The target was a Tox-URI2 domain-containing protein.

Target sequence: MLRQRSKIRVSLDDKPAEGYSLRDSETGEVQKYGETTRGERRFGTQKRYSKKYMKENKVDYQKEATGTKKEMHEWQHQKIREYKKVNGRRPPKNKNDY

Starting nanobody, numbered sequentially along the chain: QVQLQESGGGLVQAGGSLRLSCAASRSIDIFDEVNWYRQPPGMQRELVATIERDGDIDYADSVKGRFTISRDRARNTVYLQMNSLKPEDTGVYYCNAERVDYSRGFLDEYWGQGTQVTVSS

Computed backbone of the complex, before any changes:
């Protein structure tokens, strides 16, 4: 019983995650690239953003990749760089390139 | 150092209600998420509900509309309100919390001891 109160440390190389985009609900244009451990695989629906948040910000969530937390962090960086090459700036809702 | 303590389990008739509490020994704001899991008799532990630091909440399909996760930051406690209980809800309920350190590349996971919930027919 008391053992179940122990801290367990996990490498982010071993933690599953997904890469996603937030897209404008009307145009489909990318507003953000992100990564999360709260993706669809837990409950079959994404949990990074509430329905309230998505409605208020007029965005839809799209799963685009899966991997480890570390891999998805790198994937996010790559997608933001690619977007910048084409559009000359970061996606509107990305604060930085990482 | 960080400890989680569940309480509120017990025996209840089908259709009844229980409220589980998960008290943390530190501010719950240090966690990126807090979860409730349950382990039915003879089955694997399964995720039931999640509340994230920013307030995002979700539930397993089997409990949506019946269970509500909430928190009280002043009391460092996360709750699971369980209504319309069914025999299928029987199991040991565990509180779980996660804290992510991106700079050092790890995630710390904390578990409580569990509290038994038994729903009689």
């Amino acid at each position: 019983m008391l053992r179940q109160r122990s801290k367990i440390r996990v490498s982010l190389d071993d933690k599953p995650a997904e890469g996603y985009s937030l897209r404008d609900s009307e145009t489909g244009e990318v507003q953000k690239y992100g990564e999360t451990t709260r993706g669809e695989r837990r409950f079959g629906t994404q949990k990074r953003y509430s329905k309230k948040y998505m409605k208020e910000n007029k965005v839809d969530y799209q799963k685009e990749a899966t991997g480890t937390k570390k891999e998805m962090h790198e994937w996010q960086h790559q997608k933001i760089r690619e977007y910048k090459k084409v559009n000359g700036r970061r996606p509107p809702k990305n604060k930085n390139d990482y | 150092q960080v400890q989680l303590q569940e309480s509120g389990g017990g025996l209840v008739q089908a259709g009844g209600s229980l409220r589980l509490s998960c008290a943390a020994s530190r501010s719950i704001d240090i966690f990126d998420e807090v979860n409730w899991y349950r382990q039915p008799p003879g089955m694997q532990r399964e995720l039931v509900a999640t509340i994230e630091r920013d307030g995002d909440i979700d539930y397993a399909d089997s409990v949506k509309g019946r269970f509500t996760i909430s928190r009280d930051r002043a009391r460092n406690t996360v709750y699971l309100q369980m209504n319309s209980l069914k025999p299928e809800d029987t199991g040991v309920y565990y509180c779980n919390a996660e804290r992510v350190d991106y700079s050092r590349g790890f995630l710390d996971e904390y578990w409580g001891q569990g509290t038994q919930v038994t729903v009689s027919s």

All structures and binding effects described here were computed, and none was measured.

In the first trial, with D108P installed, the nanobody was predicted to be an inferior binder. D108, in CDR3, had lain against target K7 and formed a salt bridge with target R9, and without it no reliable complex could be modelled. Proline removes both the charge and the backbone NH, which probably suited a loop running alongside a target strand poorly. The starting design was kept.

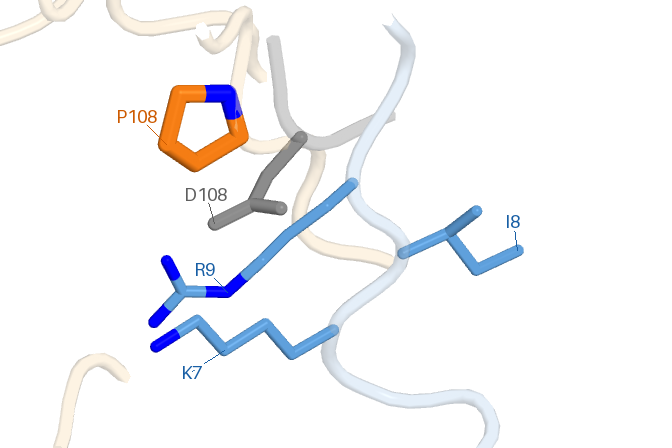
D108P beside target K7, I8 and R9, with the old side chain gray, the new one orange and target residues blue. Dashes in these pictures mark polar contacts in a single prediction; the description keeps to bonds found in a majority of the models.

For the E109Q variant, predicted affinity stayed about level. This CDR3 position held target I8 through a backbone-to-backbone hydrogen bond, which glutamine preserved. New contacts elsewhere, including a salt bridge from binder D58 to target R38, brought no net benefit, and the substitution was not kept.

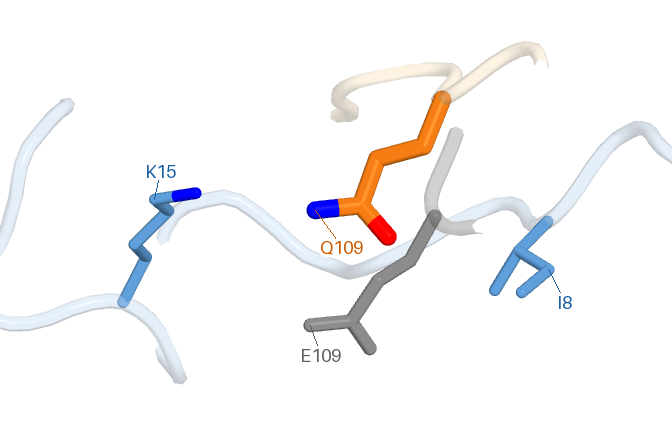
E109Q with target I8 and K15.

Bearing E98Q/V100I/G105R/E109L, all in CDR3, the binder was expected to bind with roughly unchanged strength. Q98 traded salt bridges with target K15 and R42 for a hydrogen bond to K15, while R105 added side-chain contact with target L12 and a salt bridge to D13. I100 still touched target L12, and L109 kept the backbone bond to I8. The pose shifted, and gains may have offset losses. The starting design remained the best so far.

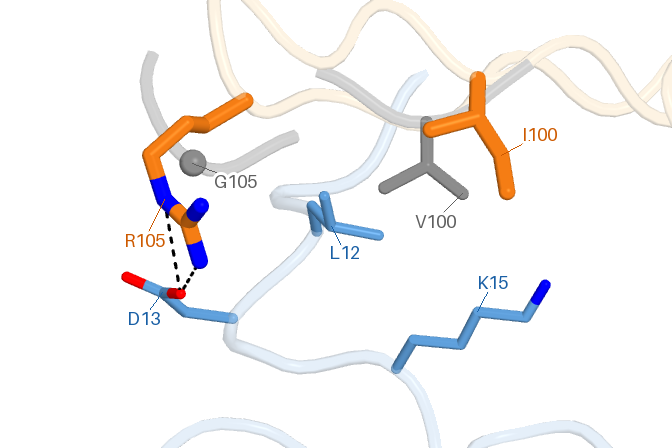
G105R and V100I with target L12, D13 and K15.

Relative to the starting design, N35R/G105R/F106V/D108Q appeared in the model to disfavor complex formation, and it was dropped. No dependable pose emerged. Binder N35, in CDR1, had hydrogen-bonded to target R42, so an arginine there may have met repulsion. F106V and D108Q also altered side chains that had engaged target R9, leaving the cause unresolved.

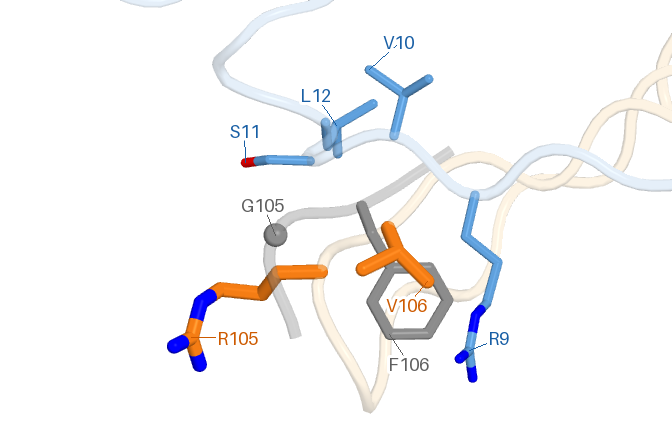
G105R and F106V with target R9, V10, S11 and L12.

The prediction flagged Y102D/F106R/L107W as a loss of affinity, and the set was discarded. The binder could not be placed with confidence. In CDR3, Y102 had contacted target L12 and K69, F106 had rested on R9, and L107 had touched K15 while bonding to the V10 backbone. Replacing aromatic rings with charges could have been costly, as could the added bulk at 107.

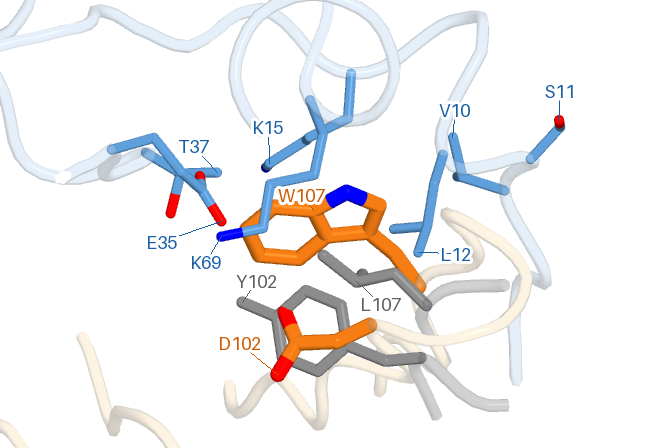
L107W and Y102D, laid onto the earlier pose, near target V10, L12, K15 and K69.

E52W, compared with the starting design, produced tighter predicted binding. In CDR2, glutamate had formed a salt bridge with target R38, whereas tryptophan settled against the target loop residues K47, Y49 and S50. A broad ring can cover both an aromatic neighbor and the hydrocarbon stem of a lysine, which apparently outweighed the lost ion pair. This became the best design so far.

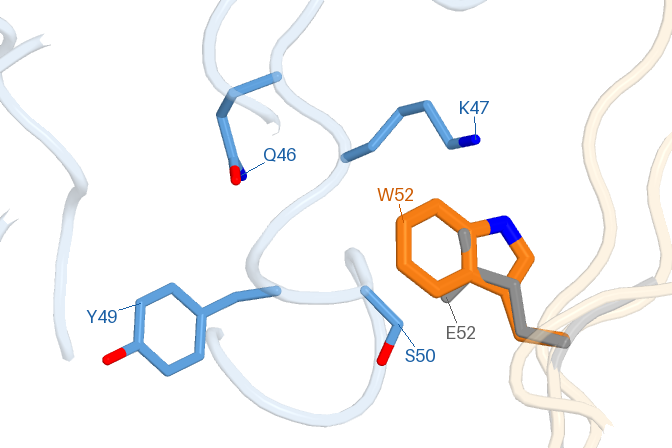
E52W with target Q46, K47, Y49 and S50, the old binder laid onto the new pose.

With E109R added to that design, the model indicated a weaker binder. The backbone bond to target I8 survived, but the arginine brought a positive charge close to target K15. Binder K64 also came near target K47, so repulsion between like charges was a plausible cause in this pose. The E52W design was retained.

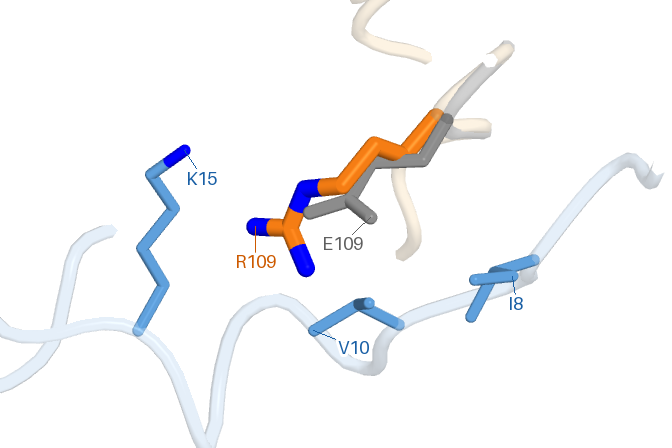
E109R with target I8, V10 and K15, the old binder laid onto the new pose.

For the D56W/G105R/E109R variant, predicted affinity rose. In CDR2, D56 had contacted target S50, K51 and K52, hydrogen-bonding to the backbone of both lysines. As the pose shifted, W56 took over the target's K47, Y49 and S50 patch, and binder W52 now lay against R38, R42 and K47. R105 added contact with target L12 and a salt bridge to D13, while R109 no longer showed the unfavorable approach to K15. Binder E33 exchanged a salt bridge with target R38 for one with K15. No single substitution could be credited, and all three were carried forward.

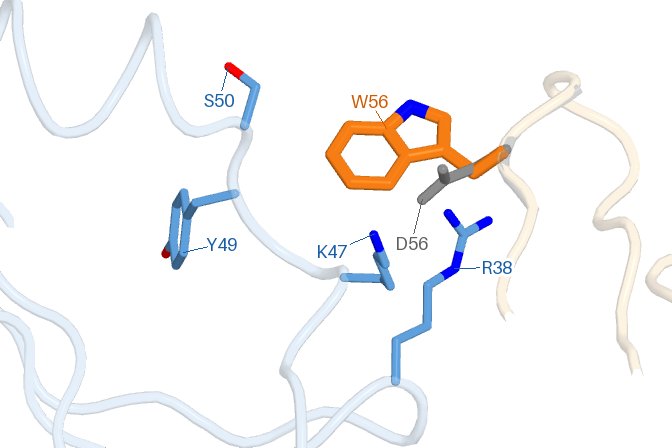
D56W with target R38, K47, Y49 and S50, the old binder laid onto the new pose.

Carrying E33Q/W52E/D108W/R109V, the binder was predicted to bind far less strongly, and the set was rejected. No trustworthy complex was obtained. The substitutions removed the charges with which binder E33, in CDR1, had paired with target K15 and R42, and binder D108 with R9, along with the ring at 52. Losing so much around basic target residues probably mattered more than changing 109, whose contact was through the backbone.

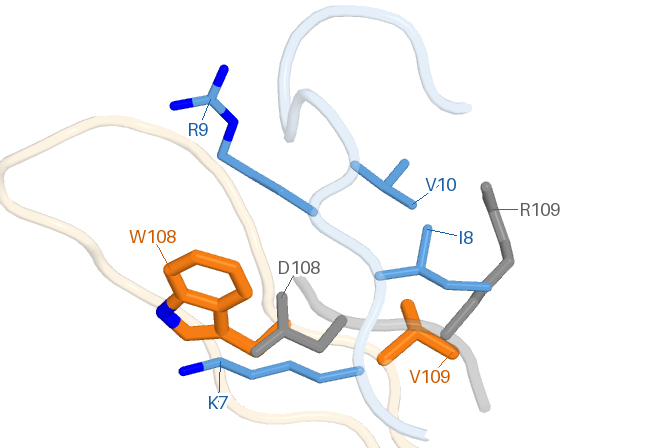
D108W and R109V with target K7, I8, R9 and V10.

Relative to the best design so far, R105Q/D108E/Y110Q strongly disfavored the computed complex and was set aside. Its pose was too uncertain to read. Glutamine could not reproduce the salt bridge from binder R105 to target D13, or the aromatic surface that binder Y110 had offered K7. Keeping a negative charge at 108, on a longer side chain, was not enough to preserve this variant's interface.

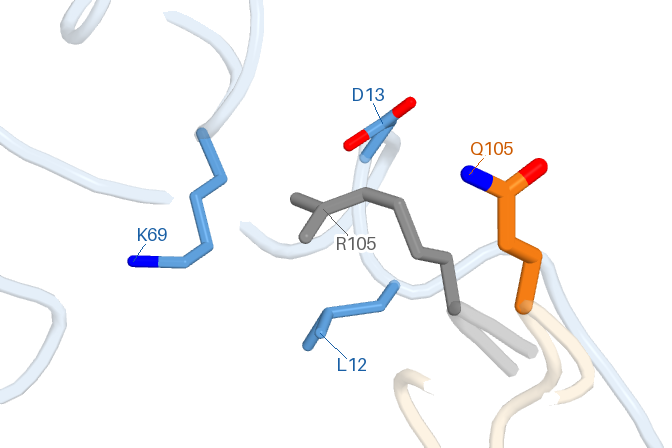
R105Q, laid onto the earlier pose, with target L12, D13 and K69.

D54E was flagged as a predicted affinity loss and was not adopted. Both aspartate and glutamate at this CDR2 position formed a salt bridge with target R38, and binder W56 even gained contact with target R48. The contacts did not explain the decline.

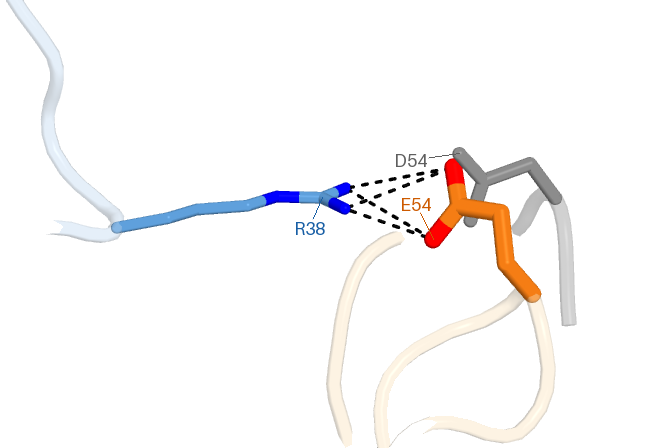
D54E with target R38.

T50D, compared with the best design so far, produced looser binding in the model. In CDR2, threonine had nestled against target F43, and aspartate gave up that contact for a salt bridge with R42. A charge may have been costly to bury beside the phenylalanine, where threonine offered a methyl group. T50 stayed.

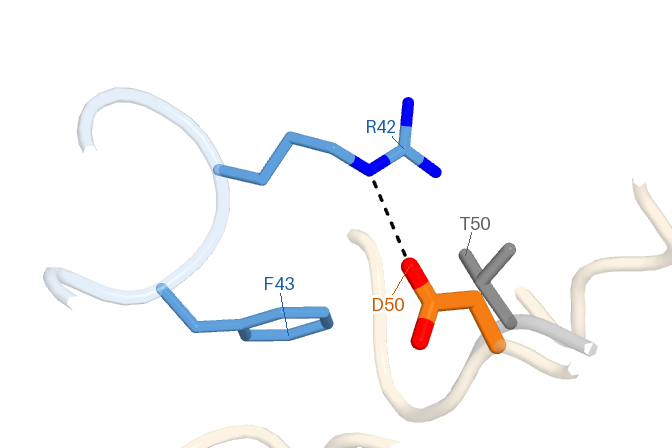
T50D with target R42 and F43.

With I57T installed, the nanobody was predicted to be a superior binder. This CDR2 residue only grazed target K47, before and after, so its own contacts did not account for the gain. Binder T50 newly leaned on target R42, hinting at an indirect adjustment of the loop. The substitution was carried forward.

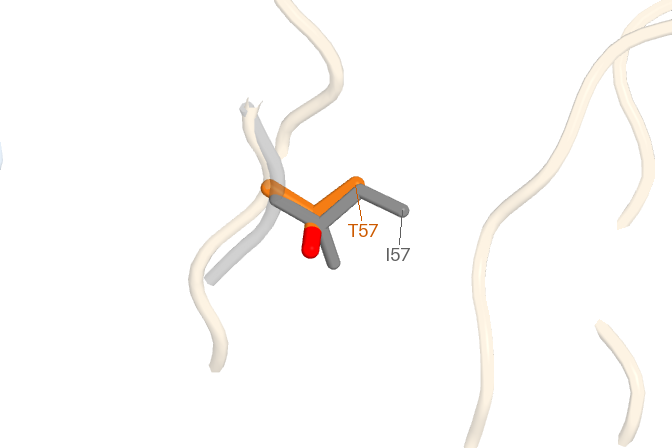
I57T, with no target residue close enough to be drawn.

For the V34I/W56F/Y59G/V100I variant, computed affinity increased. F56 covered the same target residues as tryptophan had, K47, Y49 and S50, and I100 remained against L12. Position 34 in CDR1 had no lasting target contact with either side chain, and position 59 in CDR2 still only brushed F43. Framework K64 gained a hydrogen bond to the backbone of target F43. The improvement may have come from a subtle reseating, but could not be assigned to one substitution. All four entered the best design so far.

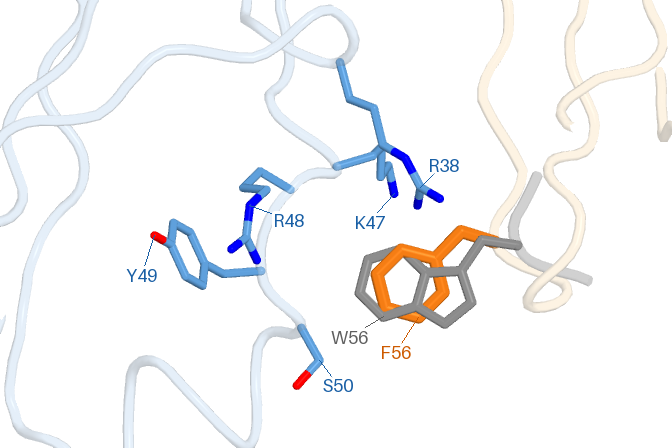
W56F with target R38, K47, R48, Y49 and S50.

Bearing T50L/D54E/E98W/I100Q, the binder was expected to hold the target much more weakly, and the set was discarded. The model found no convincing arrangement. Leucine could not supply the hydrogen bond that binder T50 now made to target R42, tryptophan removed the salt bridge from binder E98 to K15, and glutamine put a polar group where I100 had met L12. Any of these might have contributed, as might D54E, which had been unfavorable alone.

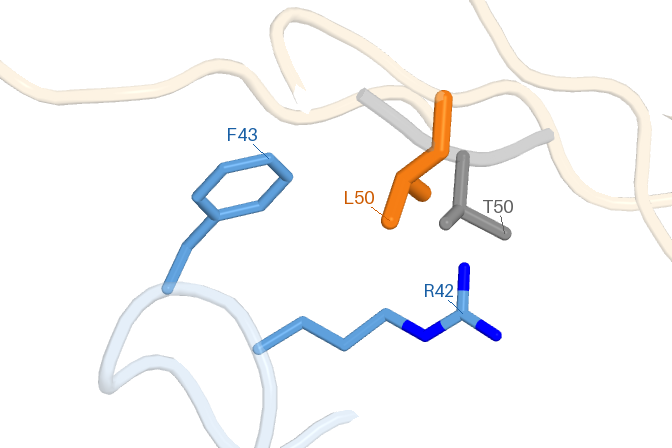
T50L with target R42 and F43.

Relative to the best design so far, W52E was predicted to disfavor complex formation sharply. Glutamate regained its salt bridge with target R38 but lost the ring's broad contact with R38, R42 and K47. Its neighbors suffered too: binder D54 lost its own bridge to R38, T50 its close fit against R42, and F56 its contact with S50. The tryptophan therefore seemed to support the whole CDR2 patch, and it was retained.

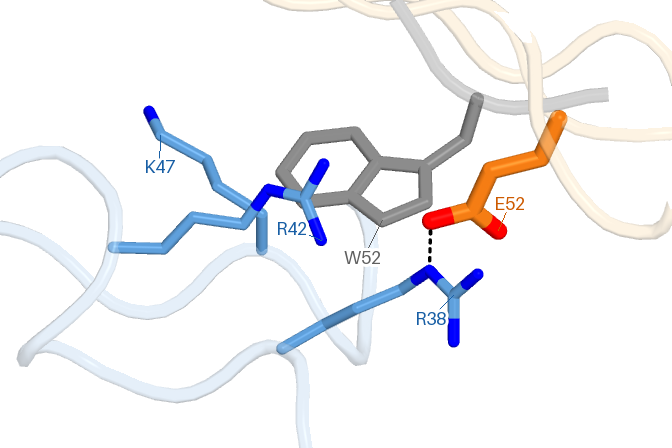
W52E with target R38, R42 and K47.

The calculation flagged T50E/E98W/R105Y/D108Q as a large affinity loss, and the set was not kept. No binding mode could be assigned reliably. Binder E98, R105 and D108 had formed salt bridges with target K15, D13 and R9, respectively, and each became neutral, while T50E introduced a charge where threonine had met F43. Their separate costs could not be distinguished.

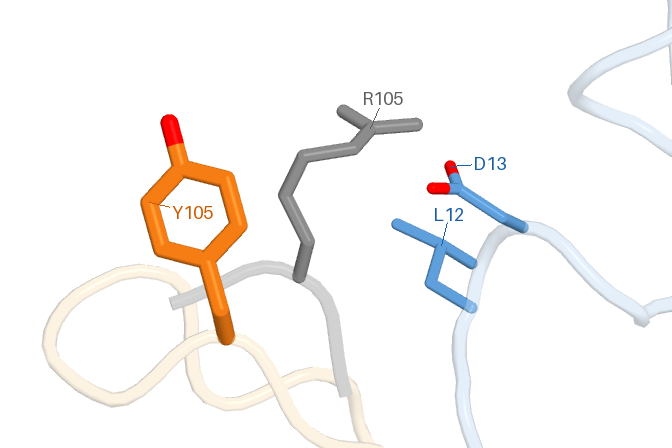
R105Y, laid onto the earlier pose, with target L12 and D13.

F106W, compared with the best design so far, produced about equivalent predicted binding. Either ring lay against target R9, as aromatic side chains often do with arginine. The larger one found no additional partner, so phenylalanine stayed.

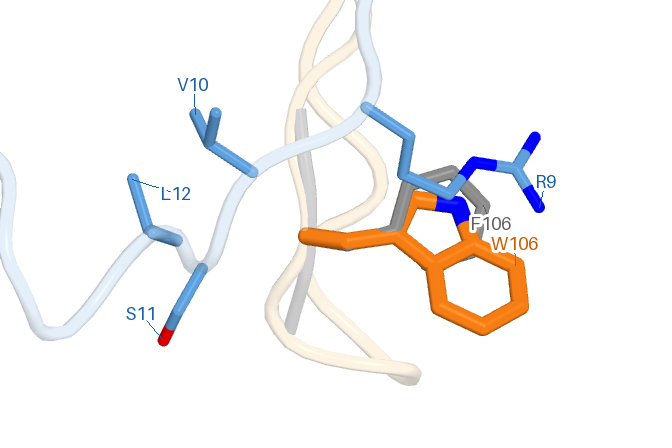
F106W with target R9, V10, S11 and L12.

With E98Y installed, the model indicated a greatly inferior binder. Tyrosine still touched target K15 but could not replace glutamate's salt bridge. That suggested a need for charge or a compact polar group here, consistent with E98Q having been tolerated in a combination while both sets containing E98W fared badly. E98 was kept.

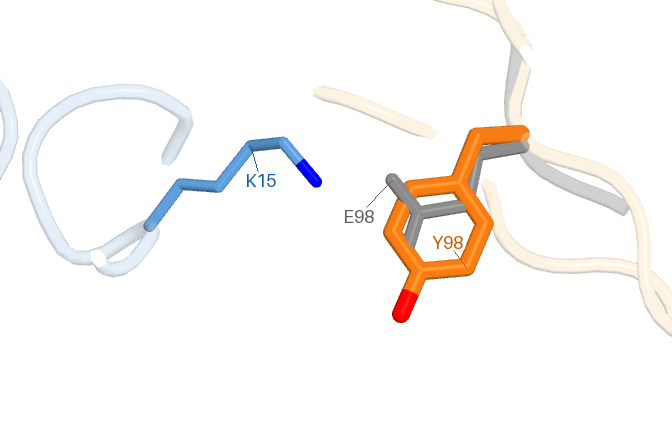
E98Y with target K15.

The best design overall carried V34I/E52W/D56F/I57T/Y59G/V100I/G105R/E109R. It was predicted to bind far better than the starting nanobody, with a confidently modelled interface.

Final sequence: QVQLQESGGGLVQAGGSLRLSCAASRSIDIFDEINWYRQPPGMQRELVATIWRDGFTDGADSVKGRFTISRDRARNTVYLQMNSLKPEDTGVYYCNAERIDYSRRFLDRYWGQGTQVTVSS

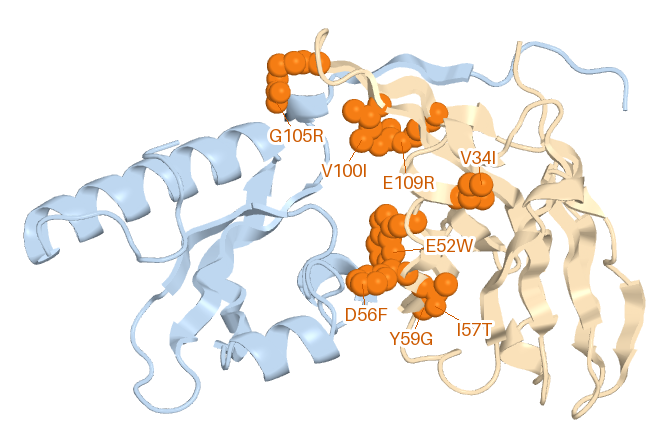
The whole final complex, with the target pale blue, the binder pale orange and side chains that differ from the start as orange spheres.

For this target, the predictions favored a CDR3 that ran along the exposed strand, with backbone hydrogen bonds from binder positions 105, 107, 109 and 111 to target L12, V10, I8 and S6. Around that pairing, the preferred design placed hydrophobic I100, Y102 and L107 against target L12, an aromatic ring at 106 against R9, and Y110 against K7. Its acidic residues met basic ones on the target: E33 with K15 and R42, D54 with R38, E98 with K15, and D108 with R9. Binder R105 reached target D13, although its benefit was never isolated.

On the neighboring surface, the predictions favored aromatic coverage, with tryptophan at binder position 52 against target R38, R42 and K47, and phenylalanine or tryptophan at 56 against K47, Y49 and S50. Small, neutral T50 suited the target's R42 and F43, supported by binder N35 and framework L47 and A60, and threonine was preferred to isoleucine at 57. The predictions argued against proline at 108, aromatic residues at 98, a longer acid at 54, and a positive charge at 109 when the pose brought it near target K15. Basic as this surface was, acids at binder positions 50 and 52 fared worse than the neutral side chains that fitted against it, even when they formed salt bridges.